A binder for this site has to cover exposed hydrophobic side chains on a set of helices while accommodating the acidic, basic and amide groups scattered among them. Burying the greasy surface is favorable, but a polar group buried without a partner pays for the water it loses. The target is an immunity protein 30 domain-containing protein from Treponema, possibly a single domain of it, and the binder is a nanobody. Nothing here has been made or assayed, so every structure and binding effect is a prediction.

Target sequence: MNELIKKYIELLFSEGNKNKRDIIINLGLLIEKNTDKENPTDYVQLLPSDLLVVNLSEEEKNYILDELIYFLSKGRNYYDSVIWAIGKSYDEKFIEKALETVIHEKLYVYKDVLQQINFVVDIIKSEKIDELLSTINLMLKFG

Starting nanobody: EVQLVESGGGVVQPGGSLRLSCVASRISSFSMFQAWYRQTPGNQRDWLATILDSGTTSYADSVKGRFTVSRDNAKNTVYLQMNSLRPEDTALYYCRDHMGEYWGQGTLVTVSS

Numbering runs sequentially along each chain and follows no antibody scheme. Mutations are always in the binder, and each mutant is built on and compared with the current lead, initially the starting nanobody.

## Mutant 1: R26K/H98S

R26K/H98S leaves predicted binding about the same. In CDR3, His98 rests against target Tyr43, whereas Ser98 makes a backbone hydrogen bond to target Trp84, a trade that may roughly balance. Neither arginine nor lysine at CDR1 position 26 holds a lasting contact. The starting nanobody stays the lead.

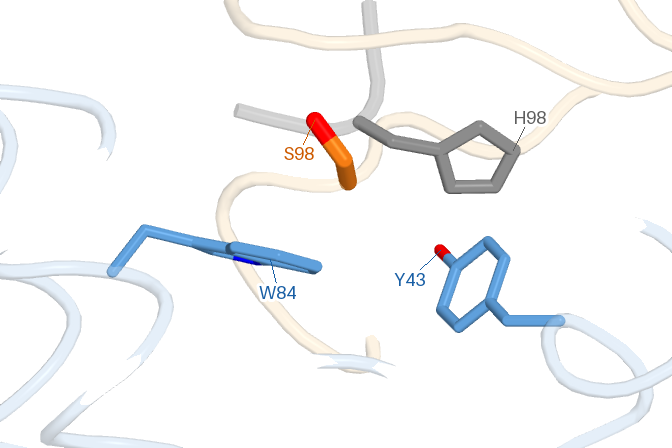
H98S near target Tyr43 and Trp84, with the old side chain gray, the new one orange and target residues blue. Dashes in these pictures mark polar contacts in a single prediction; the discussion ignores those that don't recur across predictions.

## Mutant 2: S28Y/M32D/F33S/H98K

S28Y/M32D/F33S/H98K is predicted to weaken binding and is dropped. No reliable bound structure emerges, so only the old contacts offer clues. Ser28 is peripheral, but Met32 lies against target Arg21, His98 against target Tyr43, and Phe33 against target Ile25, Leu29, Leu46 and Trp84. Polar replacements plausibly leave this hydrophobic surface poorly covered.

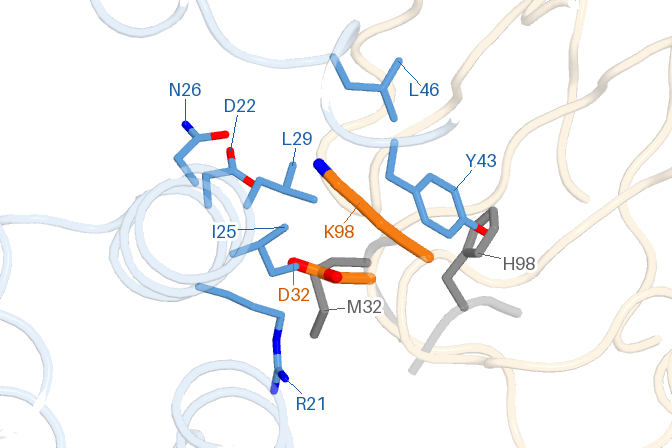
H98K and M32D, with target residues including Arg21, Ile25 and Tyr43.

## Mutant 3: L52N/Y102F

Predicted binding is weaker for L52N/Y102F, which cannot be placed with confidence and is set aside. Asparagine offers less nonpolar surface where Leu52, in CDR2, meets target Asp22 and Ile25. Phenylalanine at 102 could still lie against target Phe119, but lacks the hydroxyl that bonds to target Gln115. Either loss could matter.

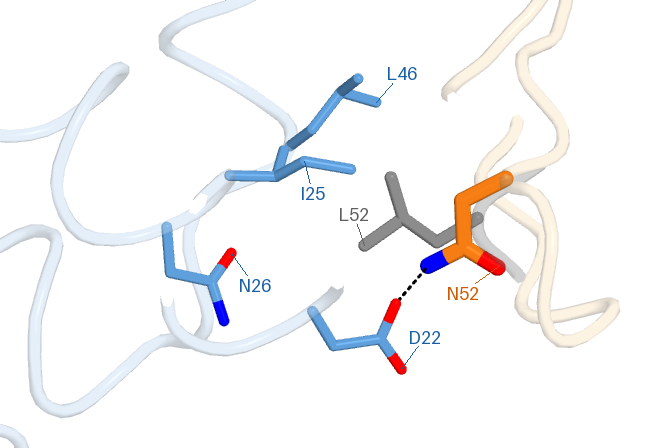
L52N beside target Asp22, Ile25, Asn26 and Leu46.

## Mutant 4: T50V/L52R

T50V/L52R is predicted to stabilize the complex and becomes the current lead. Arg52 keeps leucine's contact with target Ile25 while adding a salt bridge to target Asp22 and a hydrogen bond to target Asn26. A hydrocarbon stem with a charged tip seems well suited to this mixed patch. Val50 meets target Leu46 as threonine does, now without a hydroxyl. The binder also settles into a different position, so the gain cannot be assigned to one residue.

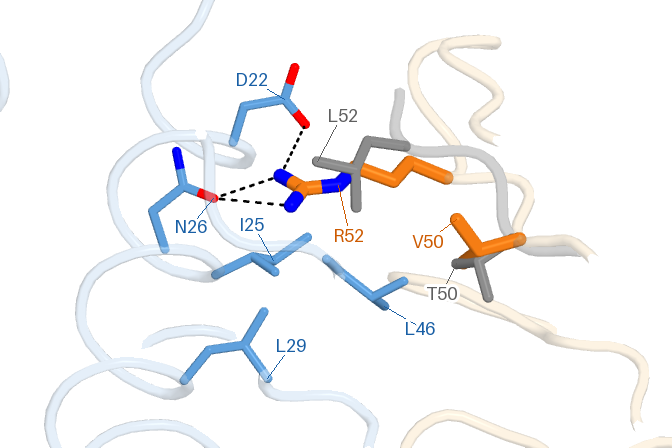
L52R and T50V among target Asp22, Ile25, Asn26, Leu29 and Leu46.

## Mutant 5: F33V/A35Y/D53Y

F33V/A35Y/D53Y is expected to hurt badly, and the lead is kept. The bound arrangement is uncertain. Valine may be too short to replace Phe33 against target Ile25, Tyr43, Leu46 and Trp84, and a tyrosine may crowd the spot where Ala35 grazes target Tyr43. Tyr53 also cannot reproduce aspartate's salt bridge to target Arg21.

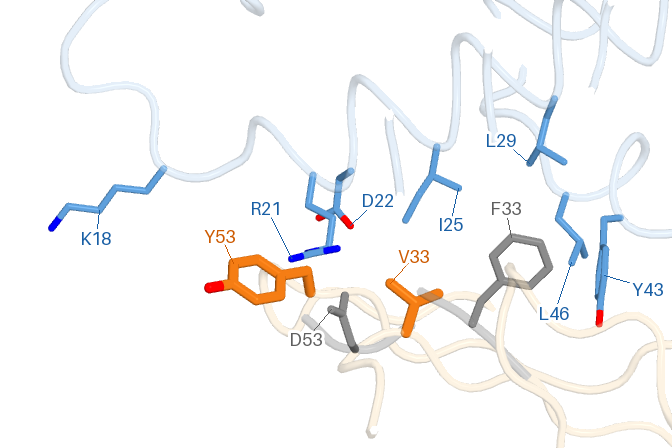
F33V and D53Y, with target residues including Arg21, Ile25, Tyr43 and Leu46.

## Mutant 6: V50P/R52W

V50P/R52W is predicted to destabilize the complex and is not kept. It gives no dependable binding geometry. Tryptophan lacks the charge that pairs Arg52 with target Asp22, while proline removes a backbone NH and may distort the strand that presents Val50 to target Leu46.

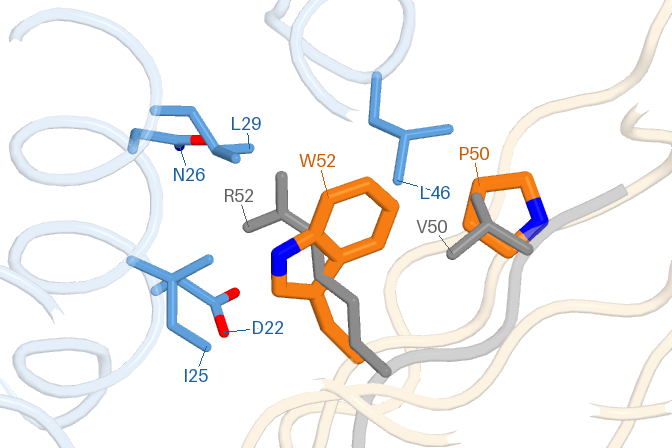
R52W and V50P near target Asp22, Ile25, Asn26 and Leu46.

## Mutant 7: F33L/D53L/H98L

With F33L/D53L/H98L, predicted binding is essentially unchanged, and the lead stands. Leu33 retains only target Ile25 among phenylalanine's partners, Leu53 gives up the salt bridge to target Arg21, and Leu98 meets target Tyr43 where histidine meets Trp84. The binder repositions and its Glu101 pairs with target Lys88, which may offset the losses.

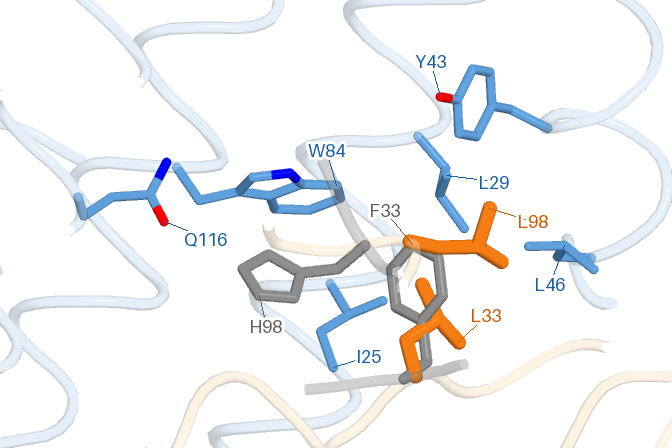
F33L and H98L, with target residues including Ile25, Tyr43, Leu46 and Trp84.

## Mutant 8: R52Y/E101D

R52Y/E101D is predicted to weaken binding and goes no further. Tyr52 leans on target Asp22 without arginine's salt bridge or its contacts with target Ile25 and Asn26. The shorter Asp101 loses glutamate's contact with target Ile123. Binder Phe33, Tyr37 and Asp97 all let go of target Tyr43, suggesting that the disturbance spreads beyond the mutated positions.

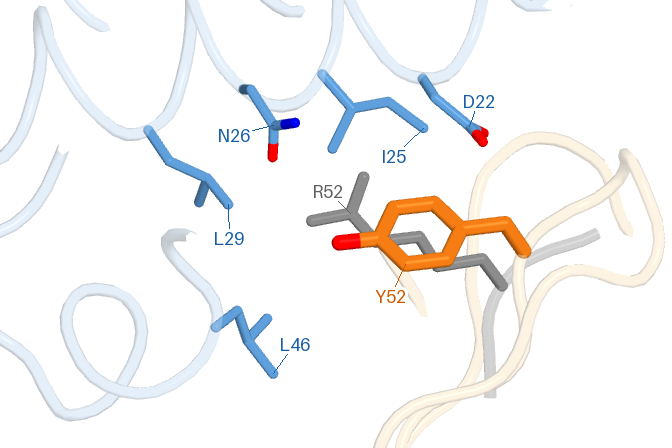
R52Y near target Asp22, Ile25 and Asn26.

## Mutant 9: F33L/A35I/R52D/R96N

Predicted binding is much weaker for F33L/A35I/R52D/R96N, so the lead is unchanged. The complex is too uncertain to read, but the mutations remove the arginines that pair with target Asp22 and Asp42. Asp52 would also bring a negative charge toward the first of these. Electrostatics is a likely cause, though reshaping positions 33 and 35 near target Tyr43 may contribute.

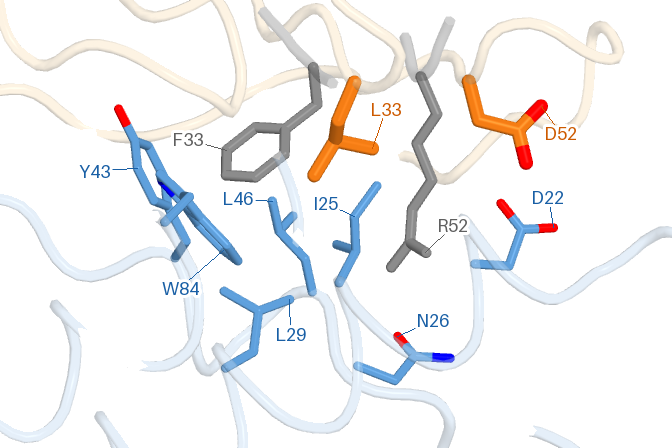
F33L and R52D, with target residues including Asp22, Ile25, Tyr43 and Trp84.

## Mutant 10: F30R/S58N

F30R/S58N is expected to help and takes over as the current lead. The local contacts do not explain why. Phe30, Ser58 and Asn58 have no persistent target partner, and Arg30 sits near target Arg21, which would ordinarily repel it. The benefit may be indirect: in CDR3, Gly100 gains a backbone hydrogen bond to target Tyr43, and Glu101 a salt bridge to target Lys88.

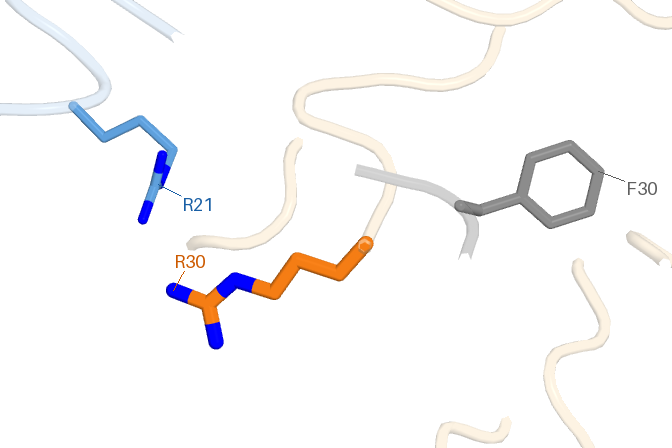
F30R next to target Arg21.

## Mutant 11: M32I/H98L/G100R

M32I/H98L/G100R is predicted to strengthen binding, and all three mutations carry forward. Ile32 keeps methionine's contact with target Arg21 but releases Ile25, Ser81 and Trp84, while binder Met99 picks up Ile25 and Ser81. Leu98 preserves the backbone hydrogen bond to target Trp84 and lies against target Tyr43. Arg100 trades glycine's backbone bond to that tyrosine for contact with target Phe119. Better coverage of the aromatic surface by CDR3 may account for the gain.

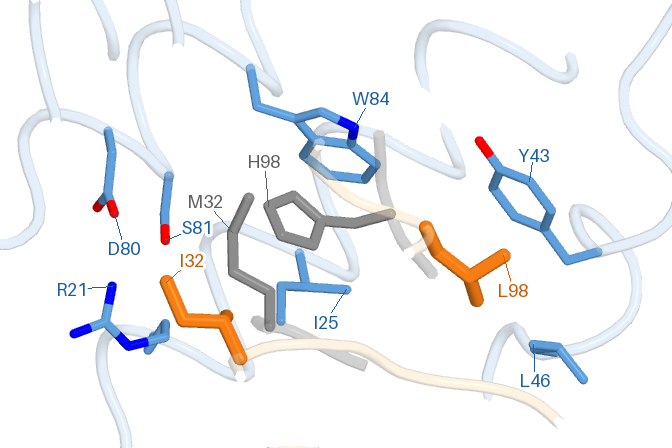
M32I and H98L, with target residues including Arg21, Ile25, Tyr43 and Trp84.

## Mutant 12: R52Y/S54D/E101L

R52Y/S54D/E101L is predicted to destabilize the complex severely and is discarded. No trustworthy structure results. Target Asp22 would lose its salt bridge to Arg52 and face another carboxylate in place of its hydrogen-bond partner Ser54. Leucine at 101 also cannot replace glutamate's hydrogen bond to target Tyr43 or its salt bridge to target Lys88.

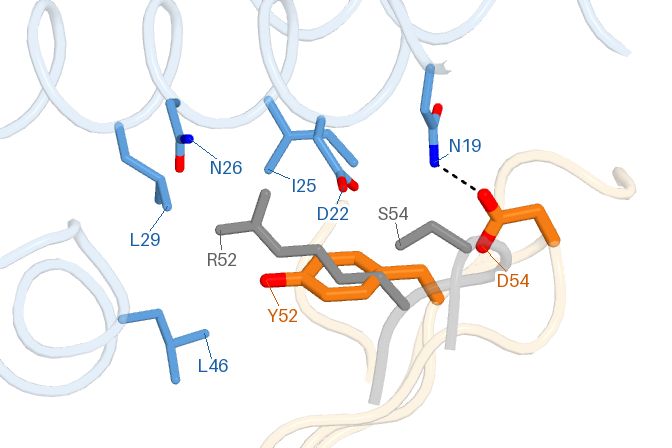
R52Y and S54D, with target residues including Asn19, Asp22, Ile25 and Asn26.

## Mutant 13: S28Q/R52Y

S28Q/R52Y is expected neither to help nor to hurt, and is not adopted. Ser28 only brushes target Lys111 and Asp112, and Gln28 finds no stable partner. Tyr52 forfeits the salt bridge but lies along target Asp22, Ile25 and Asn26, hydrogen bonding to Asn26 and the backbone of target Leu46. A positive charge therefore seems optional here, and the earlier Tyr52 losses may reflect the accompanying mutations or a different fit.

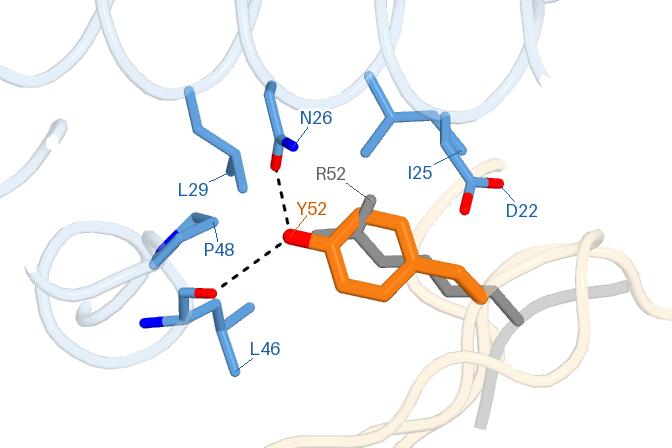
R52Y among target Asp22, Ile25, Asn26 and Leu46.

## Mutant 14: S29G/S31L/F33L/T56V

Predicted binding is stronger with S29G/S31L/F33L/T56V, which becomes the current lead. Gly29 and Val56 give up hydrogen bonds to target Asp112 and Asp22, respectively, and position 31 stays unengaged. Leu33 keeps target Ile25 and Trp84 but loses Leu29. The gains lie nearby in CDR1, where Arg26 and Ser28 form backbone hydrogen bonds to target Gln115 and Ser28 settles against target Asp112. Glycine's flexibility may permit this fit, although its effect is not isolated.

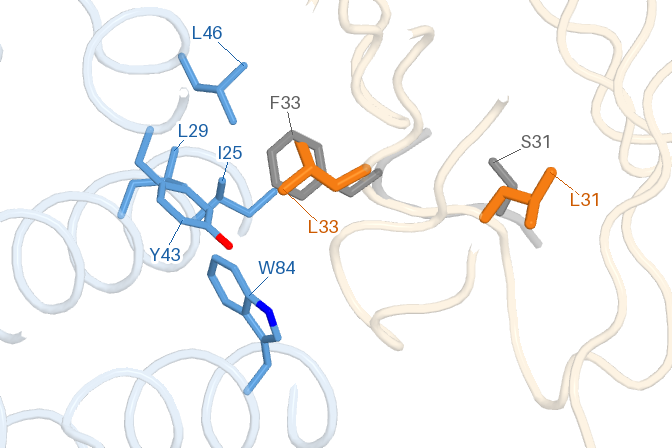
F33L and S31L, with target residues including Ile25, Leu29 and Trp84.

## Mutant 15: G29A/N58L

G29A/N58L is predicted to weaken binding sharply, and the lead is retained. Leu58 makes fuller contact with target Leu46 than asparagine does, while Ala29 grazes target Gln115 instead of Asp112. However, Arg26 loses its backbone bond to target Gln115, and Ser28 leaves target Lys111 and Asp112. This fits a loop shape that favors glycine at 29, though Leu58 may share the responsibility.

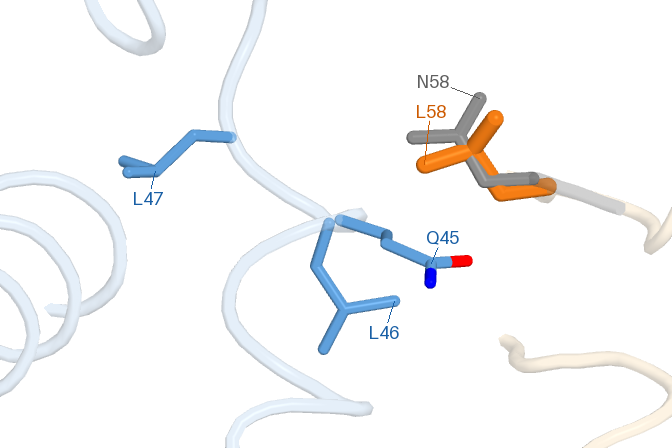
N58L beside target Gln45, Leu46 and Leu47.

## Mutant 16: D53T/R100L

D53T/R100L makes little difference to predicted binding and is not carried forward. Thr53 loses the salt bridge to target Arg21 but also removes a negative charge near target Asp22. Leu100 exchanges arginine's hydrogen bond to target Gln115 for close contact with Gln115, Gln116 and Phe119. Both trades may come out roughly even.

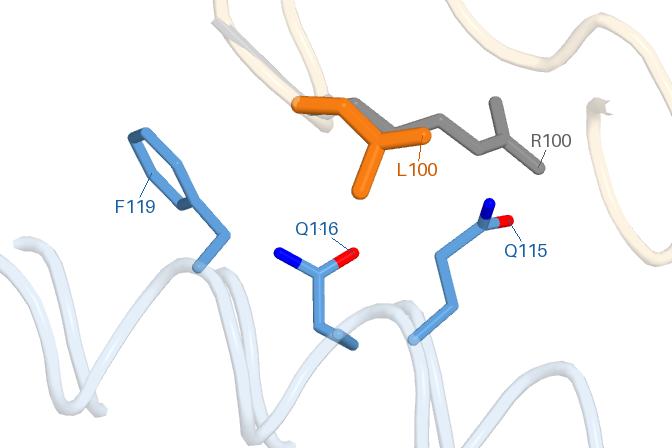
R100L against target Gln115, Gln116 and Phe119.

## What this target wants

The best design overall is mutant 14, which combines S29G/F30R/S31L/M32I/F33L/T50V/L52R/T56V/S58N/H98L/G100R. Its interface is modelled with confidence, and its predicted binding is much stronger than that of the starting nanobody.

Final nanobody: EVQLVESGGGVVQPGGSLRLSCVASRISGRLILQAWYRQTPGNQRDWLAVIRDSGVTNYADSVKGRFTVSRDNAKNTVYLQMNSLRPEDTALYYCRDLMREYWGQGTLVTVSS

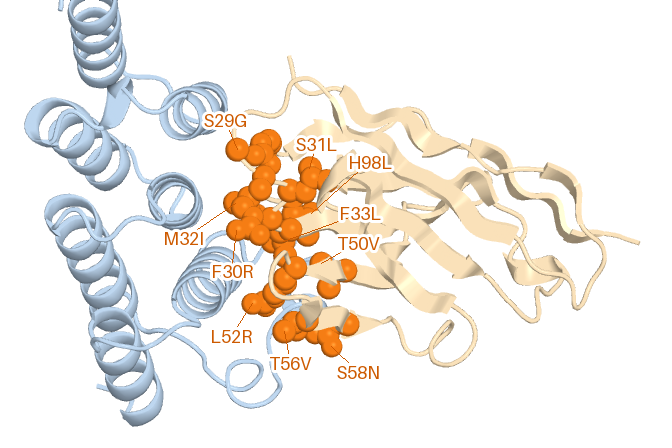
The final complex, with the target pale blue, the binder pale orange and side chains that differ from the start as orange spheres.

The predictions favor a hydrophobic center, with binder Leu33 and Met99 covering target Ile25 and Trp84, and binder Trp47 and Val50 covering target Leu46. Leucine or phenylalanine serves at 33, while serine and valine appear only in mutants expected to bind more weakly.

Around that center, they favor matched polar partners. Binder Arg52 and Ser54 engage target Asp22, binder Arg96 pairs with target Asp42, and binder Glu101 reaches target Tyr43 and Lys88. Position 52 seems to suit a long side chain that can both cover target Ile25 and hydrogen bond to Asn26, as arginine does and tyrosine sometimes does. Backbone hydrogen bonds from binder positions 26 and 28 to target Gln115, 98 to Trp84 and 99 to Gln116 complete the fit, with glycine apparently preferred at 29. Positions 53 and 100 look more tolerant.

The predictions argue against acidic residues at 52 or 54, bulk at 35, proline at 50, and replacing Arg96 or Glu101. Each of these was tried alongside other mutations, so the individual penalties remain inferences.